# Nanobody replacements against an SCP domain-containing protein

The starting design was a 122-residue nanobody (VHH) set against an SCP domain-containing protein from the Terrabacteria group. All structures and binding outcomes here were computed, and none was measured.

Target sequence: MLALTNAARAQGQTCGTTTFPAVGALTYNAALEQAAQGHAADMAAKNYFSHTSQDGRDFSARITATGYKWYTIGENIAAGQTTPETVVAGWLKSEGHCRNIMNGSFKELGVGYAANASSSYRTYWVQDFGAR

Starting design: QVQLQESGGGLVQAGGSLRLSCAASGRTDIIDIMGWFRQAPGKEREFVAAVNLYEDMTYNADSVKGRFTISRDNAKNTVSLQMNSLKPEDTAVYYCAAADAFSNRPEEYDYWGQGTQVTVSS

Co-folded model of the target and the binder:
Amino acid sequence: MLALTNAARAQGQTCGTTTFPAVGALTYNAALEQAAQGHAADMAAKNYFSHTSQDGRDFSARITATGYKWYTIGENIAAGQTTPETVVAGWLKSEGHCRNIMNGSFKELGVGYAANASSSYRTYWVQDFGAR
Amino acid sequence: QVQLQESGGGLVQAGGSLRLSCAASGRTDIIDIMGWFRQAPGKEREFVAAVNLYEDMTYNADSVKGRFTISRDNAKNTVSLQMNSLKPEDTAVYYCAAADAFSNRPEEYDYWGQGTQVTVSS
């Protein structure tokens, strides 16, 4: 997901009706990955799809719990796609997700993926964006 | 340029409720986050709640969790803060704020309203 996300960021994109110029590449961050992977696994294991964990935490609480010292953050989630190519393409077609991908205020990315054949969507994908 | 206009402040007794609203106008395509900060006399401006304008995502400070609910009206670029179970310590000037990304730090917000006073009497 990182390479595909950075390939998209290296080009101008239109998100909804707003045109965004190319922005700098994101750097992979292990704390953001811990938060993103933890959420993907939780959604898959407990069979739900939401930015809010079933225990009531939002994604900012999940990221803060890793010790990541952020001043800004964002999150994209998806479910059901079988390849990273289709998930990133799908996010770029969604205005809110596209705006997160093309946001130049974010400098770092962590990604998460989980699969559970018994869950409603079977696959779960997370991008956690941040800057410190 | 984005302009923010608050409304709904006032005086209320402890245990009561108020609903604040904020309407955004101008170049609203450059903001992704709208939210509320508050400043009590002698204190620094603190984060209260925020919402993403393009996703189903909200944020609440621990001090107001379970009592305050932020919501948005996508058609009007308007956010509202429902404040329930109000306490005297909620007395402050409440400011609407907007940015291109979520933060709990006031210095990360580029656009601000003029503020609306909320006073909670004991």

Numbering is sequential along each chain, without an antibody scheme, and residues are the binder's unless marked as the target's.

CDR1 and CDR2 met the helix carrying target E95, G96, R99 and N100, while M57 and Y59 rested on target F59. CDR3 lay along target W70 to I73 and reached the loop holding target N103, S105 and F106.

## CDR3 and the helix around target R99

The first variant combined F102->K and R105->K. F102 had packed against target W70 and I73 and made backbone hydrogen bonds with target T72 and I73. R105 had bonded to the target W70 backbone and leaned on target Y71. From what the model said, the pair likely diminished binding greatly. No reliable pose emerged, perhaps because a charged lysine suited the phenylalanine's hydrophobic site poorly.

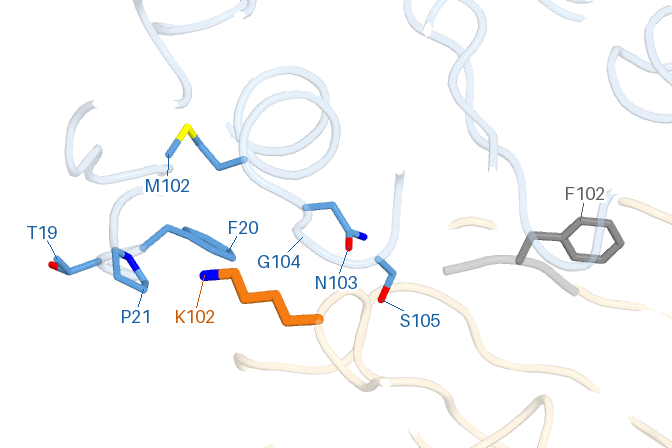
F102->K overlaid on the earlier pose near target F20, M102 and N103, with the old side chain gray, the new one orange and target residues blue. Throughout, dashed lines are the polar contacts of just the one model drawn; the description keeps to bonds found in a majority of the models.

Y54->K and A101->L replaced a ring lying against target E95 and R99 and a methyl group touching target F106. They were expected to weaken binding severely. K54 only grazed target E95, L101 met target N103, and the shifted binder lost hydrogen bonds to target R99, N100 and N103. Either the missing ring or the leucine's bulk may have displaced it.

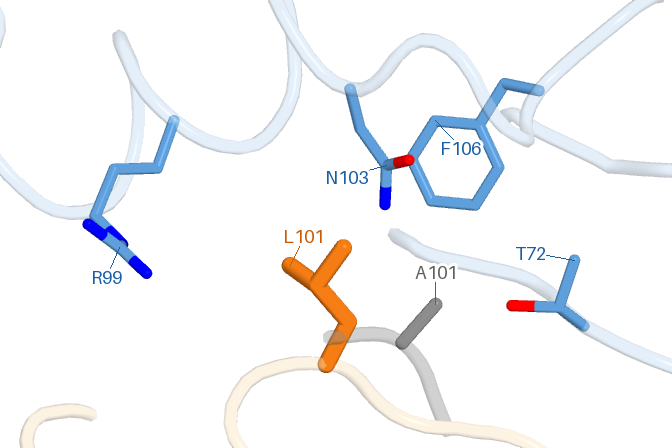
A101->L with target T72, R99, N103 and F106.

Y54->W, S103->K and R105->Y changed the same ring and two residues bonded to the target backbone, at target Y71 and W70 respectively. The replacements reduced predicted affinity. W54 and Y105 preserved the earlier packing, and K103 met target T72. Both old hydrogen bonds disappeared, which may have outweighed a new backbone bond between N104 and target Y71.

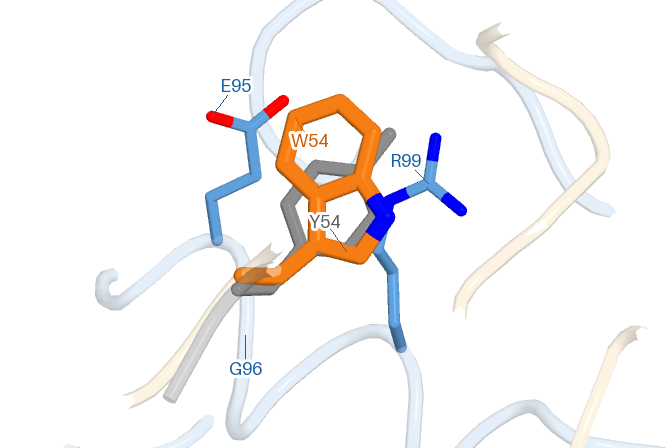
Y54->W with target E95, G96 and R99.

D29->I came with T58->R. The backbone of D29 had bonded to target R99, while T58 had only brushed target D58. Benchmarked against the running best, the variant ranked far lower for predicted binding. It could not be placed with confidence, so no contacts explained the drop.

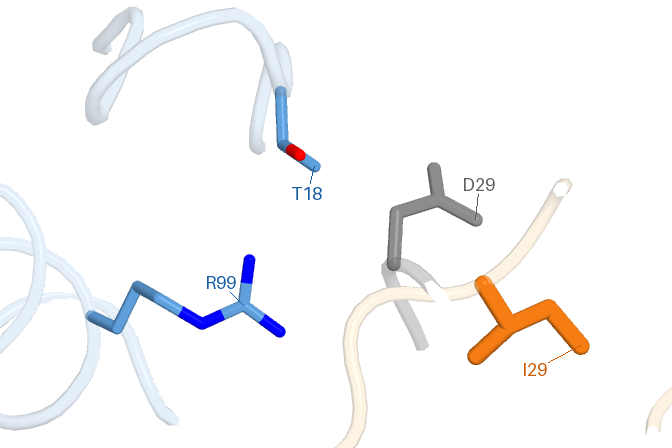
D29->I overlaid on the earlier pose, with target T18 and R99.

D32->S, F102->V and S103->T altered the salt bridge to target R99, the ring on target W70 and I73, and the serine bonded to target Y71. According to the model, they likely diminished binding sharply. The pose was uncertain, although valine may have been too small to fill the ring's place.

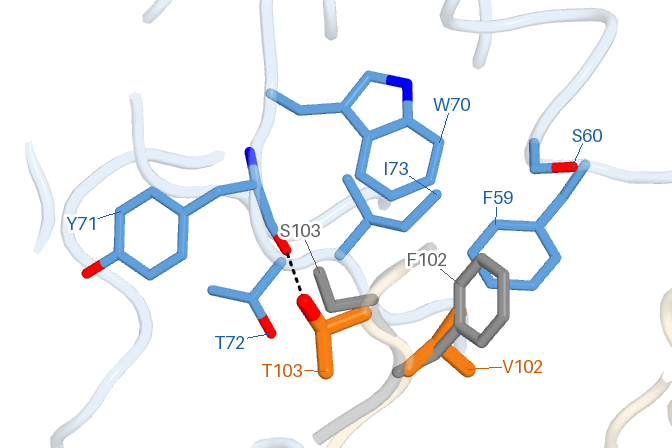
F102->V and S103->T with target F59, W70, Y71 and I73.

## Around target Y71 and S105

D100->S and E108->R replaced two acidic residues. D100 had hydrogen-bonded to target N103 and S105, and E108 had rested on target Y71. The pair was expected to improve binding and was carried forward in the running best. S100 kept the backbone bond to target N103, while R108 stayed on target Y71 and took over bonding to target S105. Arginine's reach or the loss of negative charge may have helped.

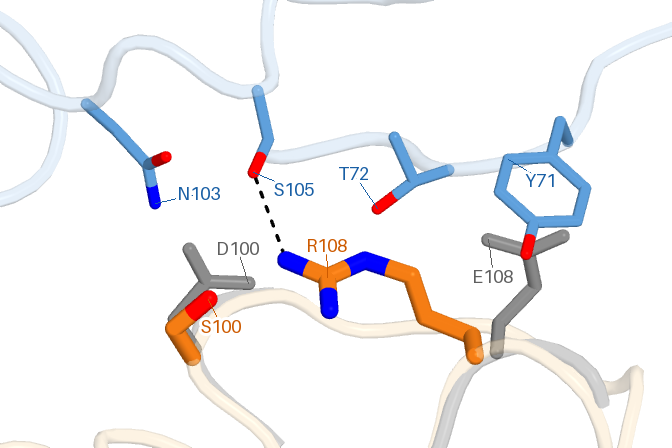
E108->R and D100->S with target Y71, T72, N103 and S105.

E55->G and R105->N followed. E55 had touched target G96 and bonded to target N100, while R105 had engaged target W70 and Y71. The replacements greatly reduced modelled affinity. No dependable pose was found, possibly because shortening both side chains removed packing in two loops at once.

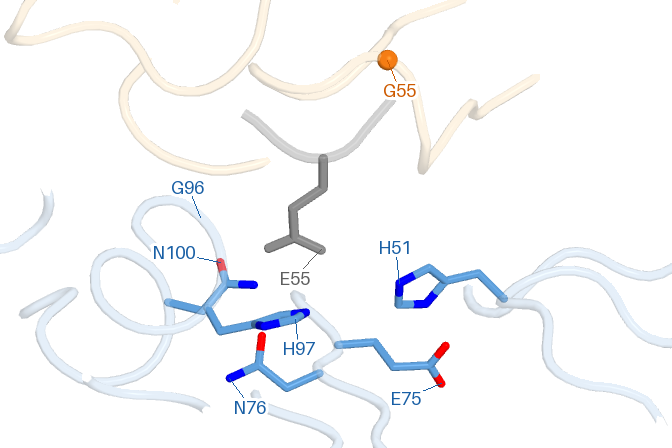
E55->G overlaid on the earlier pose, with target G96, H97 and N100.

F102->I and R108->M changed the ring on target W70 and I73 and the arginine spanning target Y71 and S105. This variant ranked far below the running best for computed binding. I102 kept its backbone bonds but packed against target F59 instead, and M108 retained only target Y71. Backbone pairing was apparently not enough without the original side chains.

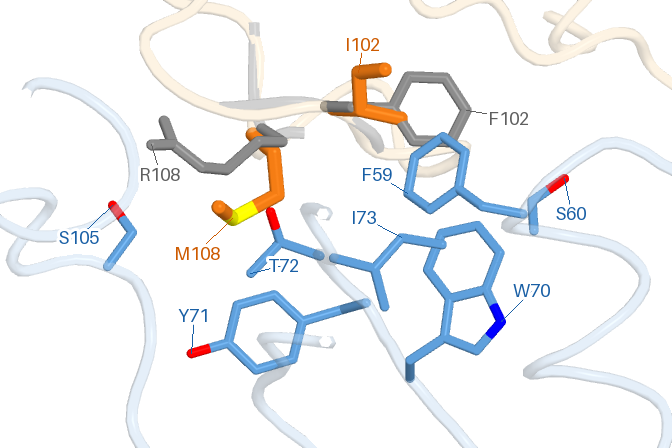
F102->I and R108->M with target F59, W70, Y71, I73 and S105.

S103->I and E107->H replaced the serine bonded to the target Y71 backbone and a glutamate that scarcely reached that residue. The model suggested that they likely diminished binding substantially. I103 only skimmed target Y71 and T72, H107 found no stable partner, and R108 lost its bond to target S105. Losing the serine hydroxyl plausibly loosened this stretch.

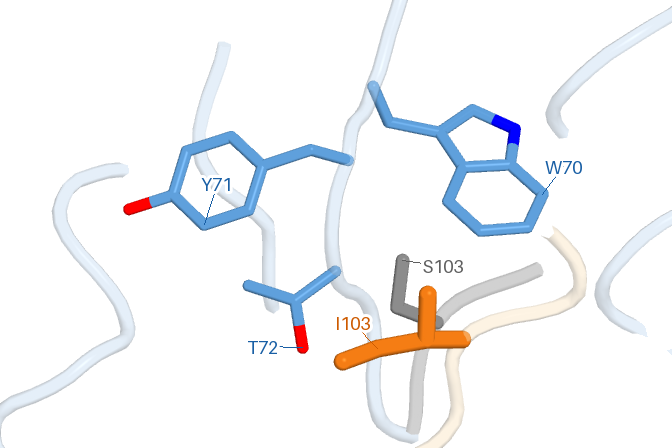
S103->I with target W70, Y71 and T72.

S100->T and S103->R changed the serines bonded to target N103 and Y71, respectively. They were expected to weaken binding greatly. Both new residues bonded to target S105, and R103 lay against target T72 without the bond to target Y71. R105 lost its packing on target Y71 and R108 its bond to target S105, suggesting that the new contacts displaced more useful ones.

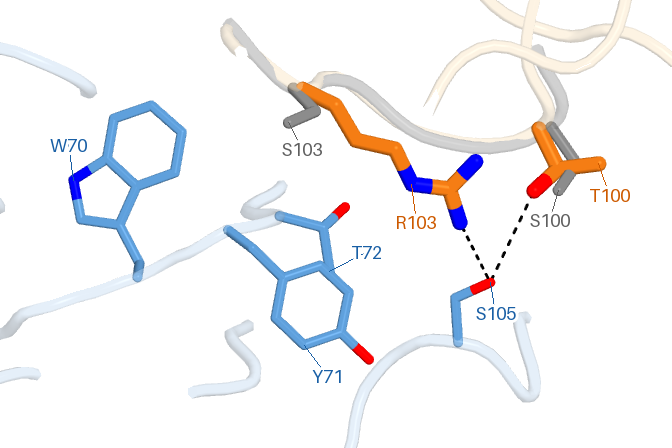
S103->R and S100->T with target W70, Y71, T72 and S105.

## Target F59 and the R99 helix

Y59->R and S100->D replaced the ring on target F59 and the serine whose backbone bonded to target N103. Together they were about neutral for predicted affinity, and neither was kept. R59 formed a salt bridge with target D58 and a hydrogen bond to target S60. D100 regained target S105, and Y54 bonded to target R99. These polar gains may only have offset the lost aromatic packing and the cost of shedding water.

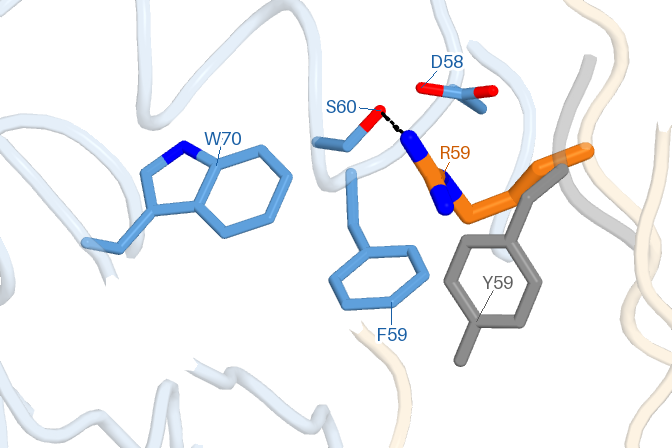
Y59->R with target D58, F59, S60 and W70.

D32->R and Y54->T changed the salt bridge to target R99 and the ring covering target E95, G96 and R99. Against the running best, the variant ranked far lower for modelled binding. R32 paired with target E95 but sat close to the positive target R99, and T54 made no lasting contact. The binder shifted, gaining contacts with target D58 and I73 but losing bonds to target R99, N100 and N103. Charge repulsion and the missing ring were both plausible causes.

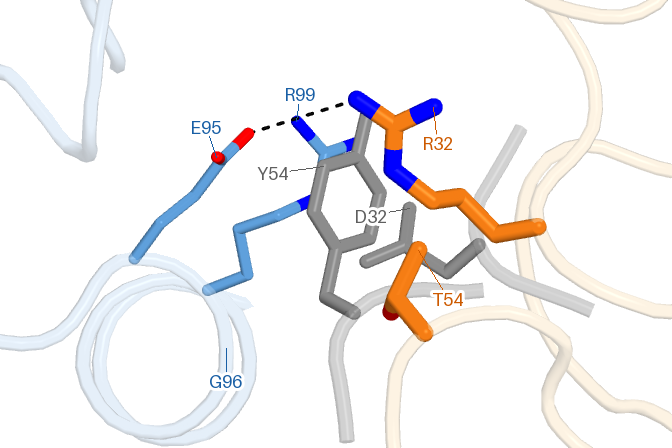
D32->R and Y54->T with target E95, G96 and R99.

Y59->F and E107->S altered the tyrosine on target F59 and the glutamate at the fringe of target Y71. From what the model said, they likely diminished binding severely. No trustworthy pose emerged, and the earlier contacts did not explain so large an effect.

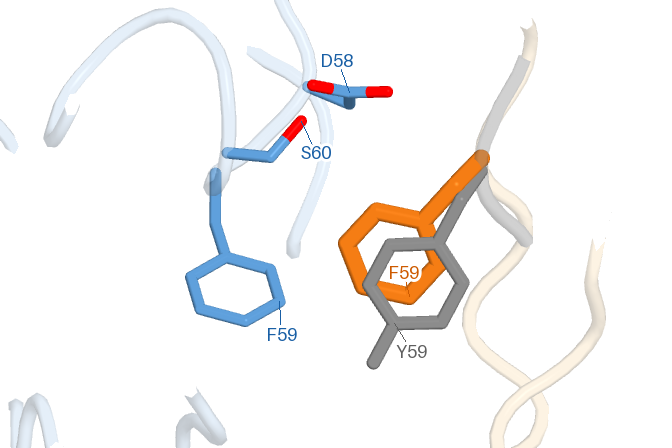
Y59->F overlaid on the earlier pose, with target D58, F59 and S60.

D32->Q and R105->N replaced the acidic partner of target R99 and the arginine on target W70 and Y71. The pair was expected to weaken binding greatly. Q32 and Y54 both hydrogen-bonded to target R99, while N105 touched target Y71 without bonding to target W70. Both variants containing N105 fared poorly, hinting that asparagine was a weak substitute there, although neither isolated it.

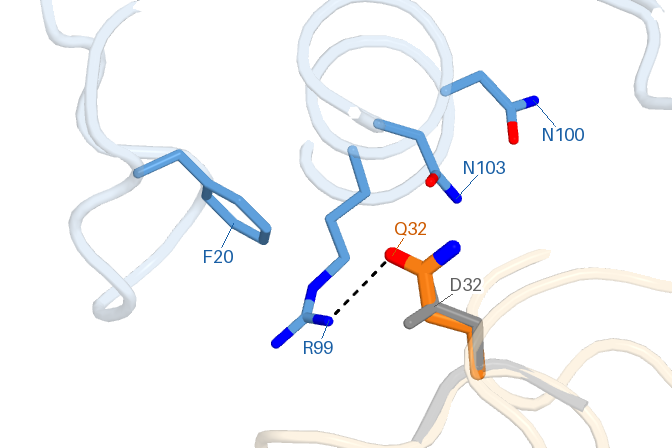
D32->Q with target F20, R99, N100 and N103.

E55->H and R105->M changed the glutamate on target G96 and N100 along with that same arginine. They reduced computed affinity. H55 kept the bond to target N100 and added packing on target H97, but M105 held only target Y71. F102 lost its backbone bond with target I73 and R108 its bond to target S105, so the cost may have arisen in CDR3.

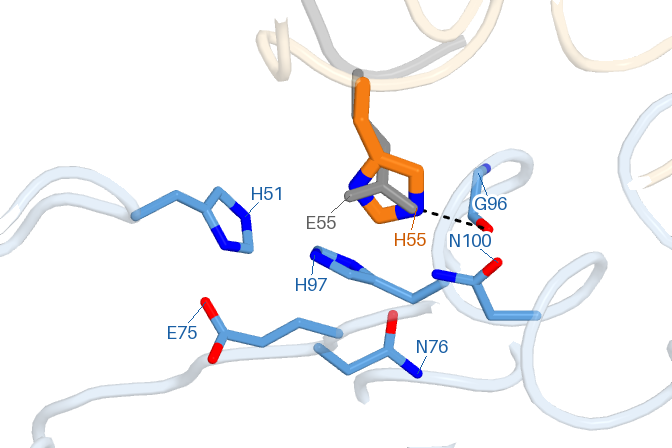
E55->H with target H51, G96, H97 and N100.

D32->N, E55->L and T58->I altered the salt bridge to target R99, the contacts with target G96 and N100, and a glancing contact with target D58. The variant ranked higher than the running best for predicted binding, and all three were carried forward. N32 and Y54 hydrogen-bonded to target R99, L55 nestled against target G96 and H97, and I58 remained peripheral. Leucine may have suited this helix surface because it is easier to bury than a charged glutamate.

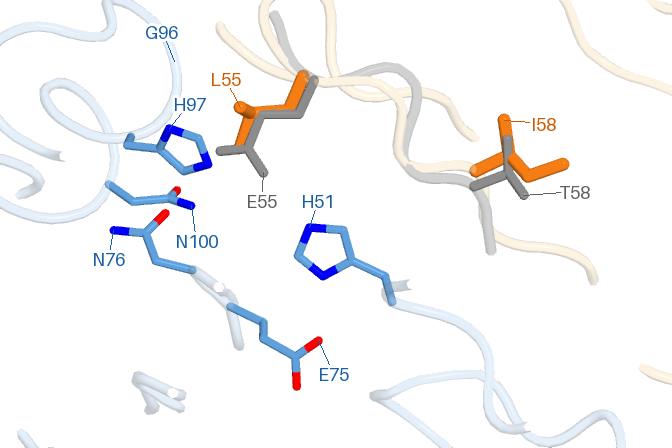
E55->L and T58->I with target H51, G96, H97 and N100.

Y59->A and N104->K replaced residues resting on target F59 and W70, respectively. The model indicated that they likely enhanced binding, and both were kept. A59 made only faint contact, while K104 stayed on target W70 and bonded to target S60. Framework residues N60 and K65 reached target D58 and G56, and N32 packed against target R99, although R108 lost its bond to target S105. The smaller alanine may have let the framework approach while lysine added reach.

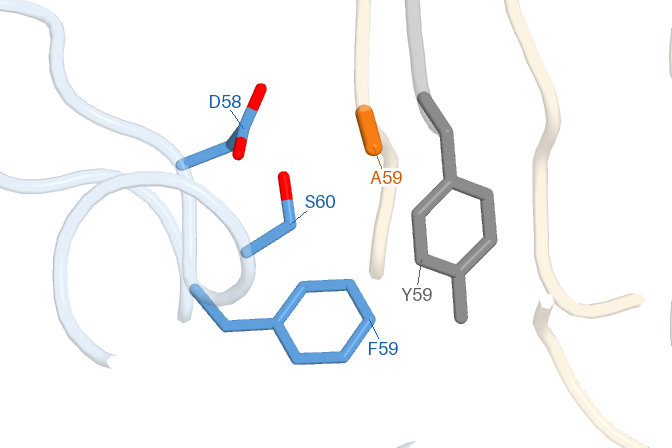
Y59->A with target D58, F59 and S60.

## The whole interface

The overall best design carried D32->N, E55->L, T58->I, Y59->A, D100->S, N104->K and E108->R, and ranked far above the start for predicted binding.

Final design: QVQLQESGGGLVQAGGSLRLSCAASGRTDIINIMGWFRQAPGKEREFVAAVNLYLDMIANADSVKGRFTISRDNAKNTVSLQMNSLKPEDTAVYYCAAASAFSKRPERYDYWGQGTQVTVSS

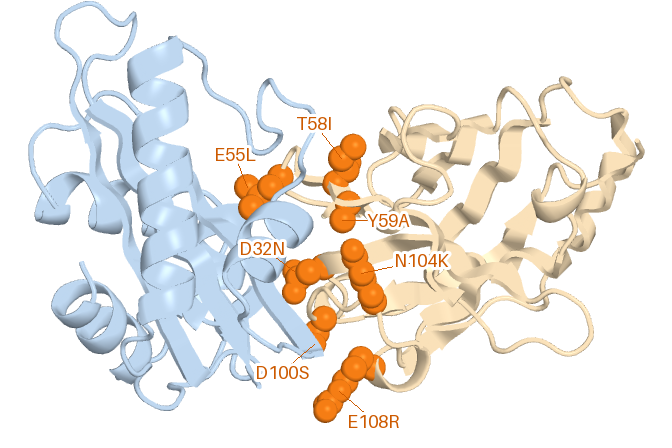
The final complex, with the target pale blue, the binder pale orange and side chains that differ from the start as orange spheres.

In CDR3, the predictions favored aromatic F102 against target W70 and I73, with a small hydroxyl side chain at 103 bonded to the target Y71 backbone. They also favored long, basic residues nearby: K104 on target W70 and S60, and R105 and R108 on target Y71. Along the helix, they favored aromatic Y54, a compact hydrogen-bond acceptor at 32 for target R99, and leucine at 55. Small residues at 59, 100 and 101 completed the preferred arrangement.

The predictions disfavored variants that removed the ring at 54 or 102, enlarged S103, replaced R105 or put a positive charge at 32 beside target R99. Extra hydrogen bonds did not reliably help. Because every variant combined replacements, these preferences for individual positions remain inferences.